The target is hydrogenase-1 expression protein HyaE from Rhodobacterales.

Target sequence: MTHPLVTRLTEEFGFPAFDDRVAFDAWRDRPGVQVAFVPGDAARNLETPDVAVILPELHMTFQRAFVVCVVGDGIERELRNETGVLKTPSLIFFRDGICLGGIARVRDWDDYMARIPRFLAARPAAEAPAVPTPAA

Starting nanobody, numbered sequentially along the chain: QVQLQESGGGLVQAGGSLRLSCAASGFSFRNYFMGWYRQAPGKEREFVAAIFYAGLTLYADSVKGRFTISRDNAKNTVYLQMNSLKPEDTAVYYCAAGRRPFSKRWDYWGQGTQVTVSS

Predicted starting complex, target first:
Amino acid sequence: MTHPLVTRLTEEFGFPAFDDRVAFDAWRDRPGVQVAFVPGDAARNLETPDVAVILPELHMTFQRAFVVCVVGDGIERELRNETGVLKTPSLIFFRDGICLGGIARVRDWDDYMARIPRFLAARPAAEAPAVPTPAA
Amino acid sequence: QVQLQESGGGLVQAGGSLRLSCAASGFSFRNYFMGWYRQAPGKEREFVAAIFYAGLTLYADSVKGRFTISRDNAKNTVYLQMNSLKPEDTAVYYCAAGRRPFSKRWDYWGQGTQVTVSS
């Protein structure tokens, strides 16, 4: 059973949920910044509700500078493996369809305020060496 | 040393209002979820309201529309404005602070303030 605070993301805040890879790719592969919330196994992962309540706060605080989705169980493992953001819950950042990295596990509010502007300013580098963004 | 100090409780007639305050010290207030719980005699402590880092809120169904939680990060204080009070709201009200309240227990609790709503 999905945690009520994760369900709230879709039902109250209108963030789409994707359990199908084709649909997720179509949503992600757009201009701008996309943030994928990977809840993990909500029955076993107690941090999932903490990140679920923080996510709308981040969306509001950054003036909706990114779009948000919730990643379903059907594609979660593949997405984690492809991006290298392995621990859950996590927020995975994409720009123009390219993964910028992520923030794994719940963090202090000040940590999100320090890290997210770097993702919003980052550009997928055609001109610069690729430097992996830390997962946490 | 961490302190959460509630104030503003008392006796009030049904339909009336009270405003509870909880002054916090000894921790980085803005990095904490703040919340109110209550416990009536013979019952388990129950959730009332929480306010998150940027001001989003969560309320128990029994208090939605009547209670408002707010925080003032400059004063390290959280408030609970309680309107349209009912006898069922009679309880000891506890302030709580947590960095990870959903994945772990709330970290700190106040000693409580009594709210009594008479018919």
């Amino acid at each position: 059973m999905t945690h009520p605070l994760v369900t709230r993301l879709t039902e109250e805040f209108g963030f789409p949920a994707f359990d199908d890879r084709v649909a997720f790719d179509a949503w992600r592969d757009r201009p701008g910044v996309q943030v994928a919330f990977v809840p993990g196994d909500a029955a076993r992962n107690l941090e999932t509700p903490d990140v679920a309540v923080i996510l709308p706060e981040l969306h509001m605080t950054f003036q909706r500078a990114f779009v948000v989705c919730v990643v379903g169980d059907g594609i979660e493992r593949e997405l984690r493996n492809e991006t290298g953001v392995l621990k859950t819950p996590s927020l995975i950042f994409f720009r123009d369809g390219i993964c910028l990295g992520g923030i794994a596990r719940v963090r202090d509010w000040d940590d999100y305020m320090a890290r997210i502007p770097r993702f919003l300013a980052a550009r997928p580098a055609a001109e610069a060496p690729a430097v992996p963004t830390p997962a946490a | 040393q961490v302190q959460l100090q509630e104030s503003g409780g008392g006796l009030v007639q049904a339909g009336g209002s009270l405003r509870l305050s909880c002054a916090a010290s000894g921790f980085s207030f803005r990095n904490y979820f703040m919340g109110w719980y209550r416990q009536a005699p013979g019952k388990e402590r129950e959730f009332v309201a929480a306010i998150f880092y940027a001001g989003l809120t969560l309320y128990a169904d029994s208090v939605k529309g009547r209670f408002t939680i707010s925080r003032d990060n400059a004063k390290n204080t959280v408030y609970l404005q309680m309107n349209s009070l009912k006898p069922e709201d009679t309880a000891v009200y506890y302030c709580a602070a947590g960095r990870r309240p959903f994945s772990k227990r709330w970290d700190y609790w106040g000693q409580g303030t009594q709210v009594t709503v008479s018919s």

Every structure and binding effect described here is predicted by computation, not measured.

## Trial 1: F102D

The F102D variant is predicted to bind less strongly than its parent, the starting design. In CDR3, Phe102 rests against target Leu5, Pro49, Asp50 and Val53, and makes a backbone hydrogen bond to Asp50. The variant cannot be placed reliably on the target, but a negative charge presumably suits neither this largely nonpolar patch nor the nearby Asp50. Phe102 stays.

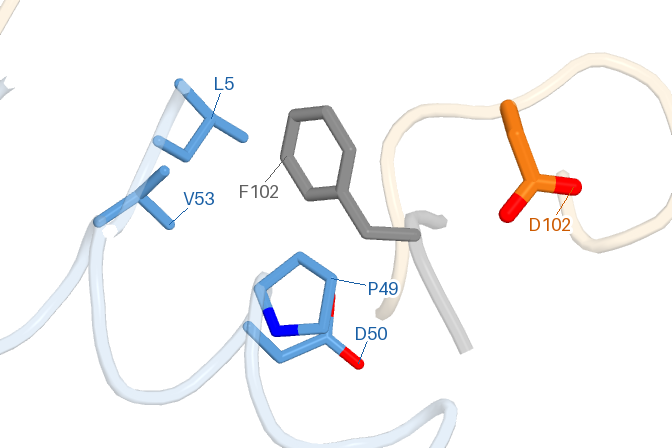
F102D laid onto the parent's pose, with the old side chain gray, the new one orange, and target Leu5, Pro49, Asp50 and Val53 blue. The close-ups each come from a single predicted structure, whose polar contacts are dashed; the text counts only contacts that most of the models share.

## Trial 2: F33M

The F33M variant's predicted affinity stays roughly level with the parent's. Phe33 in CDR1 lies against target Val53 and Ile54, whereas methionine finds no lasting contact. The ring's packing therefore seems to contribute little in this design. The edit is not kept.

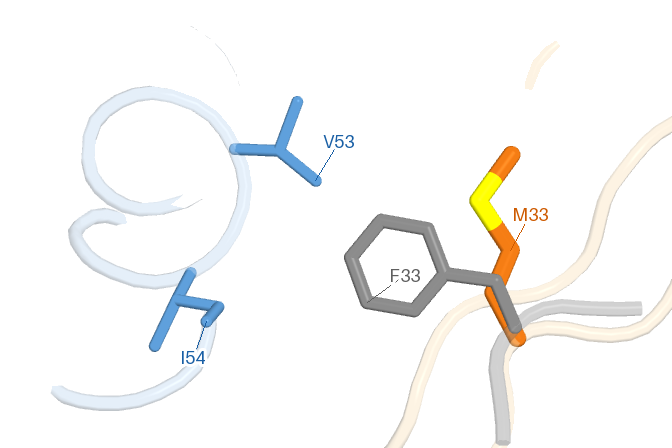
F33M beside target Val53 and Ile54.

## Trial 3: F102S

According to the model, F102S likely has little effect on binding. Serine gives up the ring's packing against target Leu5, Pro49, Asp50 and Val53, but keeps the backbone hydrogen bond to Asp50 and adds one from its side chain. Unlike aspartate, a neutral hydroxyl can donate to that carboxylate, which may offset the lost packing. The parent is unchanged.

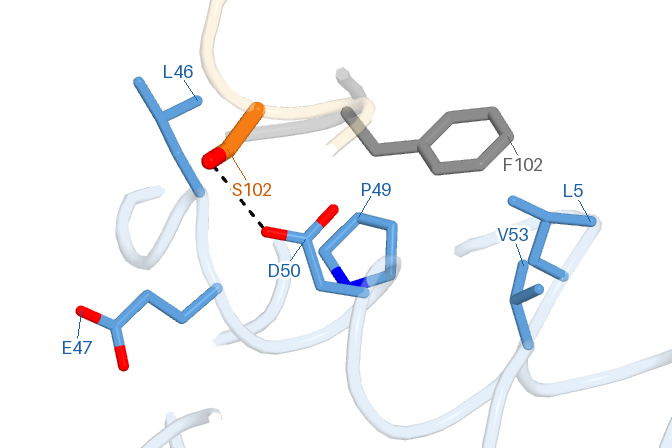
F102S among target Leu5, Leu46, Glu47, Pro49, Asp50 and Val53.

## Trial 4: L58V

After L58V, the computed affinity is about the same. Neither leucine nor the shorter valine at this CDR2 position holds a steady contact with the target, so there is apparently little to gain or lose. Leu58 stays.

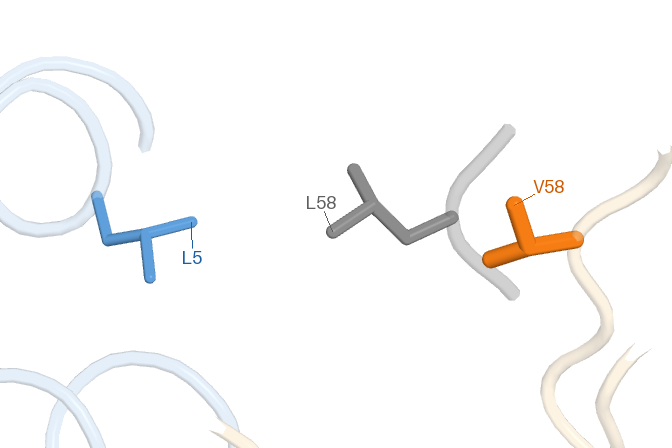
L58V shown with target Leu5.

## Trial 5: Y53F

In the model, the Y53F variant seems to bind about as strongly as the parent. Either ring at this CDR2 position sits against target Ile54 and Trp109, and the backbone hydrogen bond to target Glu57 persists. The tyrosine hydroxyl appears dispensable, but the edit is not carried forward.

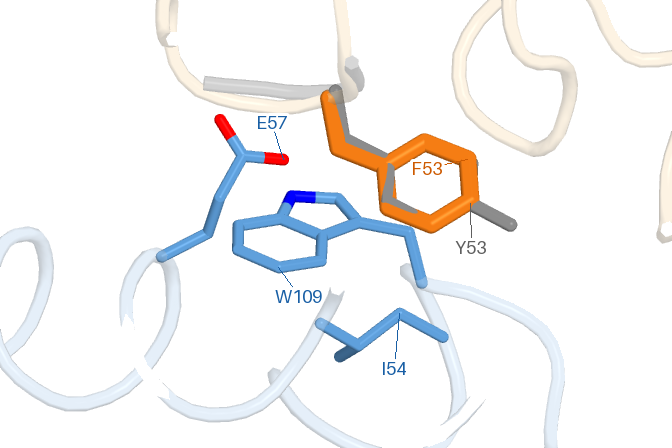
Y53F with target Ile54, Glu57 and Trp109.

## Trial 6: F52A

The F52A variant's predicted affinity rises above the parent's. Phe52 in CDR2 presses against target Val53 and Glu57, which alanine only grazes. Reduced contact does not itself explain a gain, though the bulky ring may have hindered the loop from settling around Glu57. F52A becomes part of the parent.

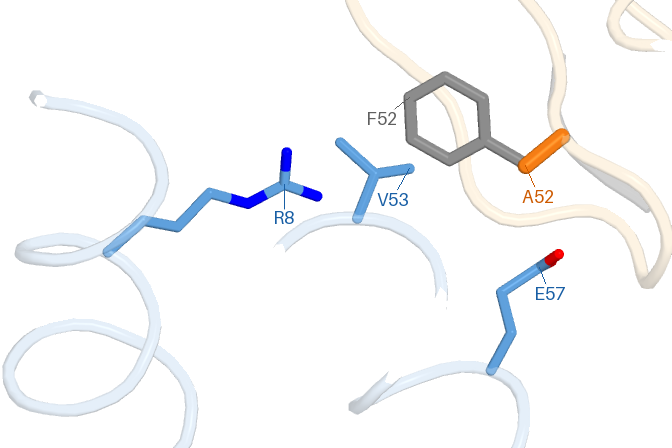
F52A near target Arg8, Val53 and Glu57.

## Trial 7: A52S

From what the model says, A52S likely diminishes binding sharply. Ala52 lightly touches target Val53 and Glu57, while the serine variant yields no dependable bound structure to compare. Since serine is only slightly larger, the cost may come from burying a hydroxyl without a hydrogen-bonding partner. Ala52 is retained.

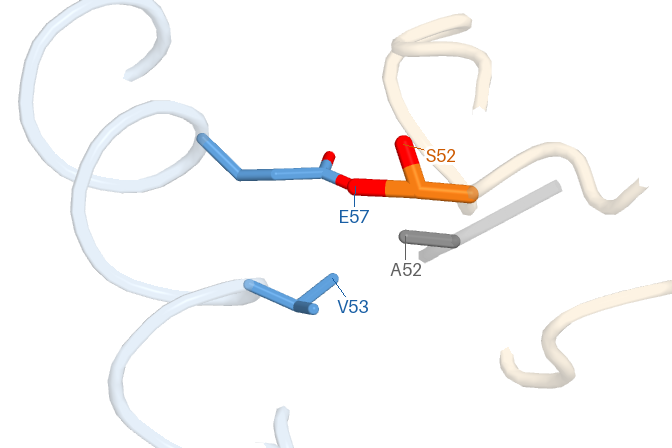
A52S beside target Val53 and Glu57.

## Trial 8: F102S with Ala52

When F102S is made in the Ala52 parent, the predicted affinity is lower. Serine hydrogen-bonds to target Asp50 and lies against it and Pro49, but does not reach Leu5 or Val53 as the ring does.

Elsewhere, binder Ser103 leaves target Leu46 and Glu47, and binder Gly55 loses its backbone hydrogen bond to target Glu57. New packing of binder Leu56 against target Met60, and binder Pro101 against target Val53, apparently fails to compensate. Phe102 stays.

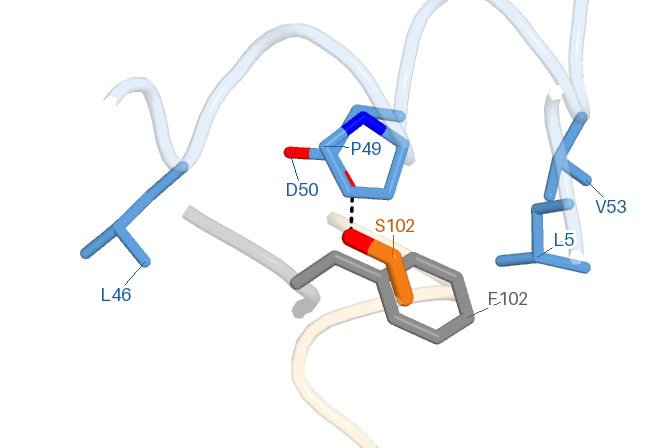
F102S with target Leu5, Leu46, Pro49, Asp50 and Val53.

## Trial 9: P101I

The P101I variant is predicted to bind far more strongly than the parent. Pro101 in CDR3 only brushes target Asp50, while isoleucine makes a backbone hydrogen bond to it. Proline has no backbone NH, so replacing it plausibly supplies a donor that this carboxylate can use.

In CDR1, Phe33 gains packing against target Ile54, while Arg30 loses its salt bridge and Asn31 its hydrogen bonds to target Asp110. Those polar links thus seem expendable. P101I is carried forward.

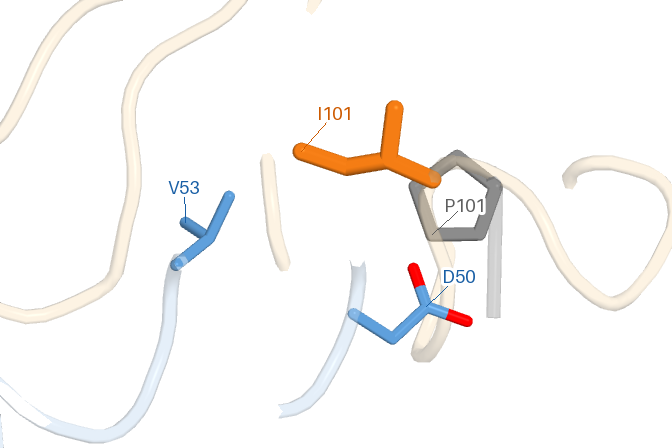
P101I beside target Asp50 and Val53.

## Trial 10: A54R

With A54R, the modelled affinity climbs above the parent's. Ala54 in CDR2 offers only a backbone hydrogen bond to target Glu57. Arginine keeps it, lays its long side chain against Glu57 and reaches target Thr61 with a hydrogen bond.

Further along the loop, binder Thr57 gains a backbone hydrogen bond to target Arg8, and binder Leu58 now meets target Leu5 and Val53. The benefit may therefore be spread across CDR2. A54R joins F52A and P101I in the parent.

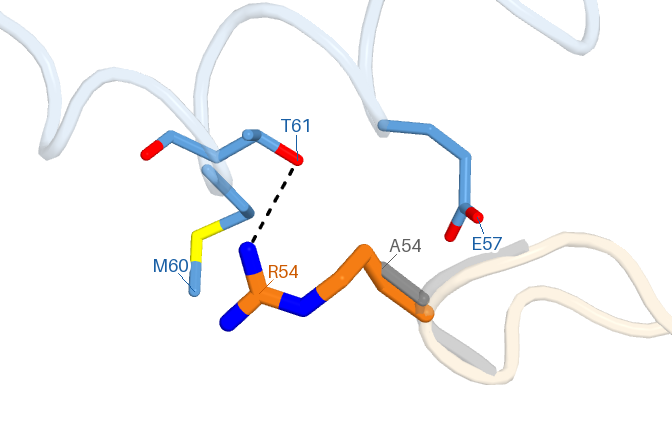
A54R with target Glu57, Met60 and Thr61.

## Trial 11: F102S with Ala52, Arg54 and Ile101

In this parent, the model indicates that F102S greatly weakens binding. Phe102 covers target Leu5, Leu46, Pro49 and Asp50, whereas serine only skims Leu46 and Asp50 and lacks the backbone hydrogen bond to Asp50. Binder Arg100 also parts from target Arg107, and binder Ser103 from target Leu46 and Glu47, although CDR1 gains polar links to target Trp109 and Asp110.

The same edit has gone from neutral to harmful to very harmful, which suggests that the ring matters more as the surrounding fit improves. Phe102 stays.

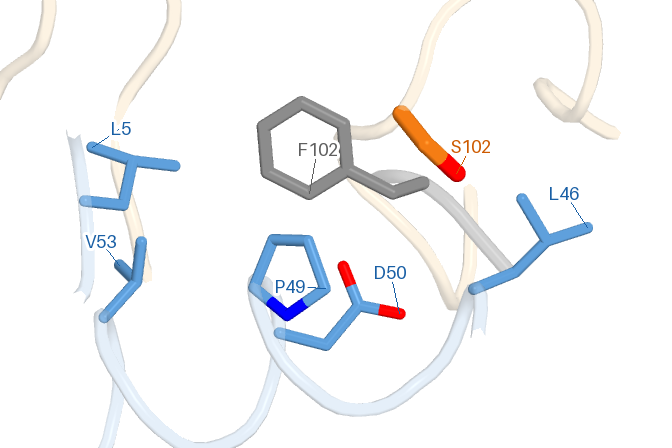
F102S among target Leu5, Leu46, Pro49, Asp50 and Val53.

## Trial 12: S103R

After S103R, the computed affinity is much lower. Like Ser103 in CDR3, arginine contacts target Leu46 and Glu47 and makes a backbone hydrogen bond to Asp50. However, it loses the hydroxyl's bond to Asp50 and brings a positive charge close to target Arg105. Binder Ile101 also loses the contact it has with target Val53 in the parent. The missing bond and the repulsion probably both contribute, and the edit is dropped.

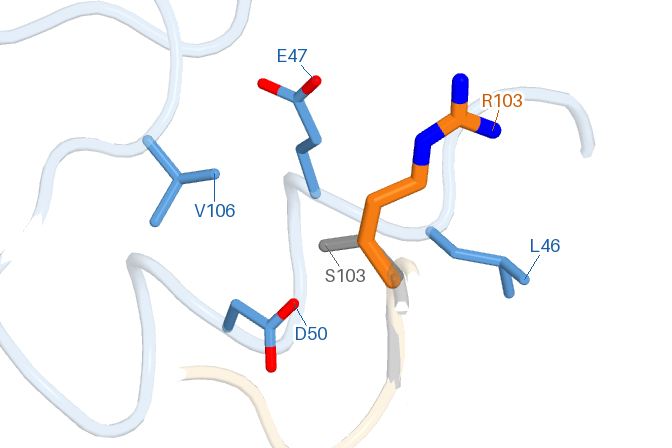
S103R with target Leu46, Glu47, Asp50 and Val106.

## Trial 13: R54S

The R54S variant is expected to bind less strongly than the parent. Serine keeps the backbone hydrogen bond to target Glu57 and adds a side-chain one, but gives up arginine's packing there and its bond to target Thr61. Binder Leu56 meanwhile trades target Arg8 for Met60. Since both alanine and serine trail arginine, reach, and perhaps positive charge, seems valuable here. Arg54 remains.

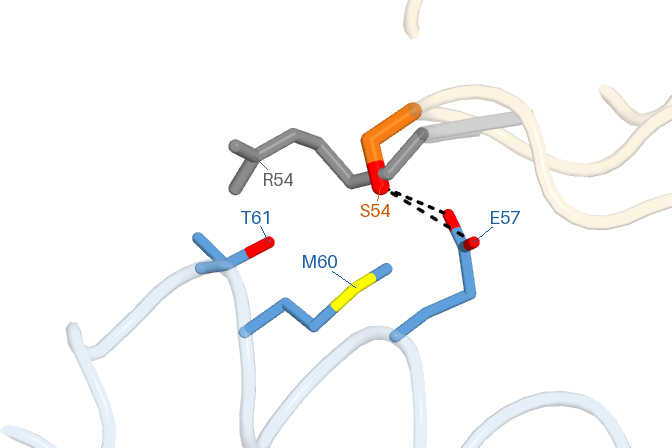
R54S beside target Glu57, Met60 and Thr61.

## Trial 14: R99Y

The R99Y variant's predicted affinity sinks far below the parent's. Arg99 in CDR3 forms a salt bridge with target Asp108. Tyrosine still leans on that residue but has no charge to pair with it, so the loss most likely reflects the broken salt bridge. Arg99 is kept.

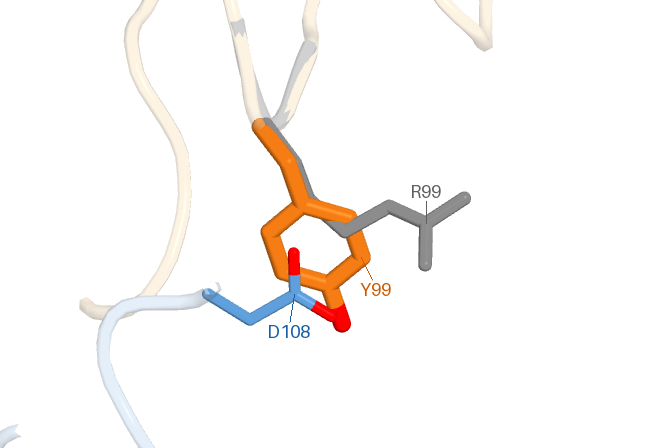
R99Y next to target Asp108.

## Trial 15: F102L

According to the model, F102L likely causes a large loss of binding. Leucine preserves the backbone hydrogen bond to target Asp50, but of the ring's packing against Leu5, Leu46, Pro49 and Asp50, only that with Pro49 survives. Binder Leu58 and Ile101 also lose touch with target Leu5 and Val53, respectively.

Binder Asn31 gains a hydrogen bond to target Asp110, and binder Tyr53 gains contact with target Ile54, apparently without making up the difference. This site seems to need the breadth of a ring as well as nonpolar character. Phe102 stays.

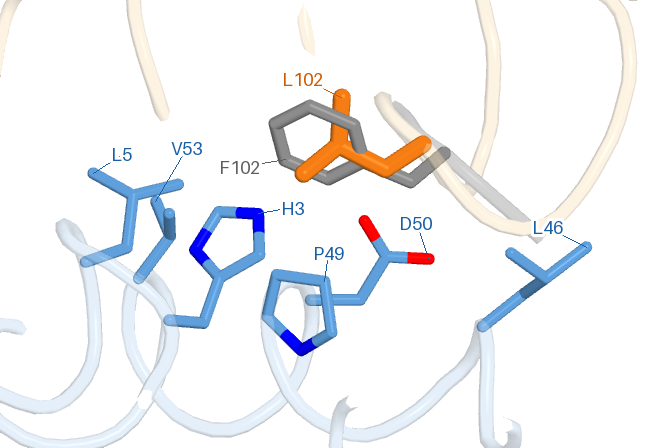
F102L among target His3, Leu5, Leu46, Pro49, Asp50 and Val53.

## Trial 16: Y53A

After Y53A, the modelled affinity is far lower. Tyr53 rests against target Trp109 and makes a backbone hydrogen bond to target Glu57. Alanine loses both and scarcely reaches Glu57, while binder Ile101 slips off target Val53. Given that phenylalanine is tolerated in the starting design, the ring is probably what matters, perhaps also by holding the backbone in place. Tyr53 is retained.

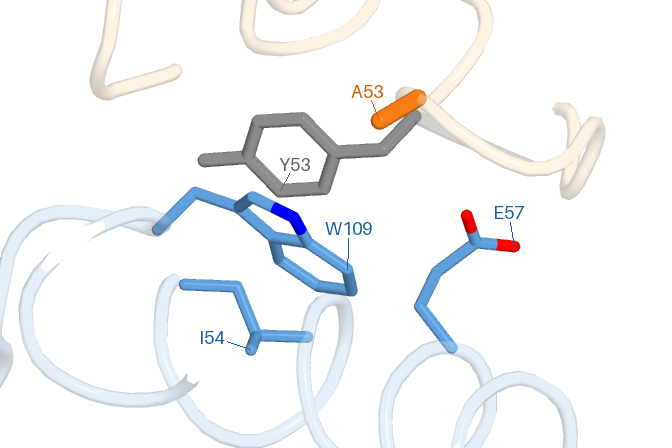
Y53A with target Ile54, Glu57 and Trp109.

## Trial 17: I101L

The I101L variant is predicted to bind about as strongly as the parent. Both residues make the backbone hydrogen bond to target Asp50 and lie against target Val53, so side-chain branching seems unimportant. Binder Thr57 loses its backbone hydrogen bond to target Arg8 at no evident cost. The parent keeps Ile101.

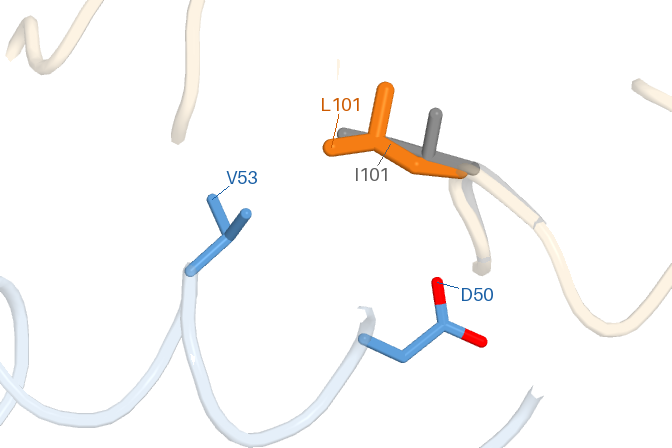
I101L beside target Asp50 and Val53.

## The resulting design

The best design carries F52A, A54R and P101I. Its interface is modelled with confidence, and it is predicted to bind far more strongly than the starting nanobody.

Final sequence: QVQLQESGGGLVQAGGSLRLSCAASGFSFRNYFMGWYRQAPGKEREFVAAIAYRGLTLYADSVKGRFTISRDNAKNTVYLQMNSLKPEDTAVYYCAAGRRIFSKRWDYWGQGTQVTVSS

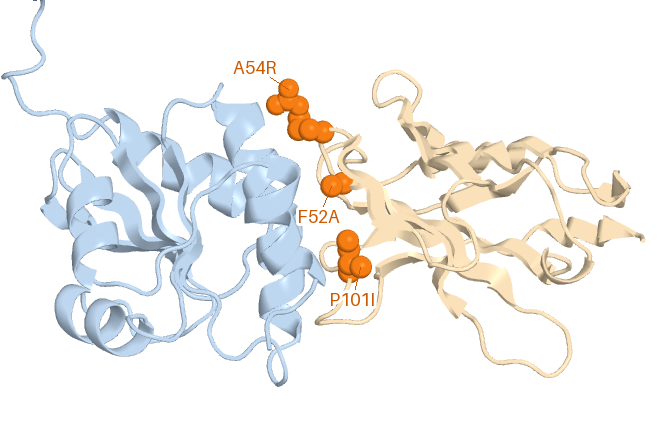
The whole final complex, with the target pale blue, the binder pale orange and the side chains that differ from the start as orange spheres.

## What HyaE wants from a binder

The predictions favor a binder that engages target Asp50, Glu57 and Asp108 while covering the nonpolar surface beside them. In CDR3, Arg99 and Arg100 pair with Asp108, though only Arg99 is tested. Binder positions 101 to 103 make backbone hydrogen bonds to Asp50, and do best with isoleucine or leucine at 101, phenylalanine at 102 and serine at 103.

CDR2 gathers around target Glu57. Here the predictions favor a small nonpolar residue at binder position 52, an aromatic ring at 53 against target Trp109, and arginine at 54 reaching target Thr61. CDR1's links to target Asp110 appear less important.

The changes to avoid in the binder are phenylalanine or serine at 52, removing the ring at 53, short side chains at 54, losing the charge at 99, proline at 101, aspartate, serine or leucine at 102, and arginine at 103. Tolerance also depends on the parent, as F102S shows. F33M and L58V are tested only in the starting design, and both positions touch the target in the final one, so their predicted neutrality may not carry over.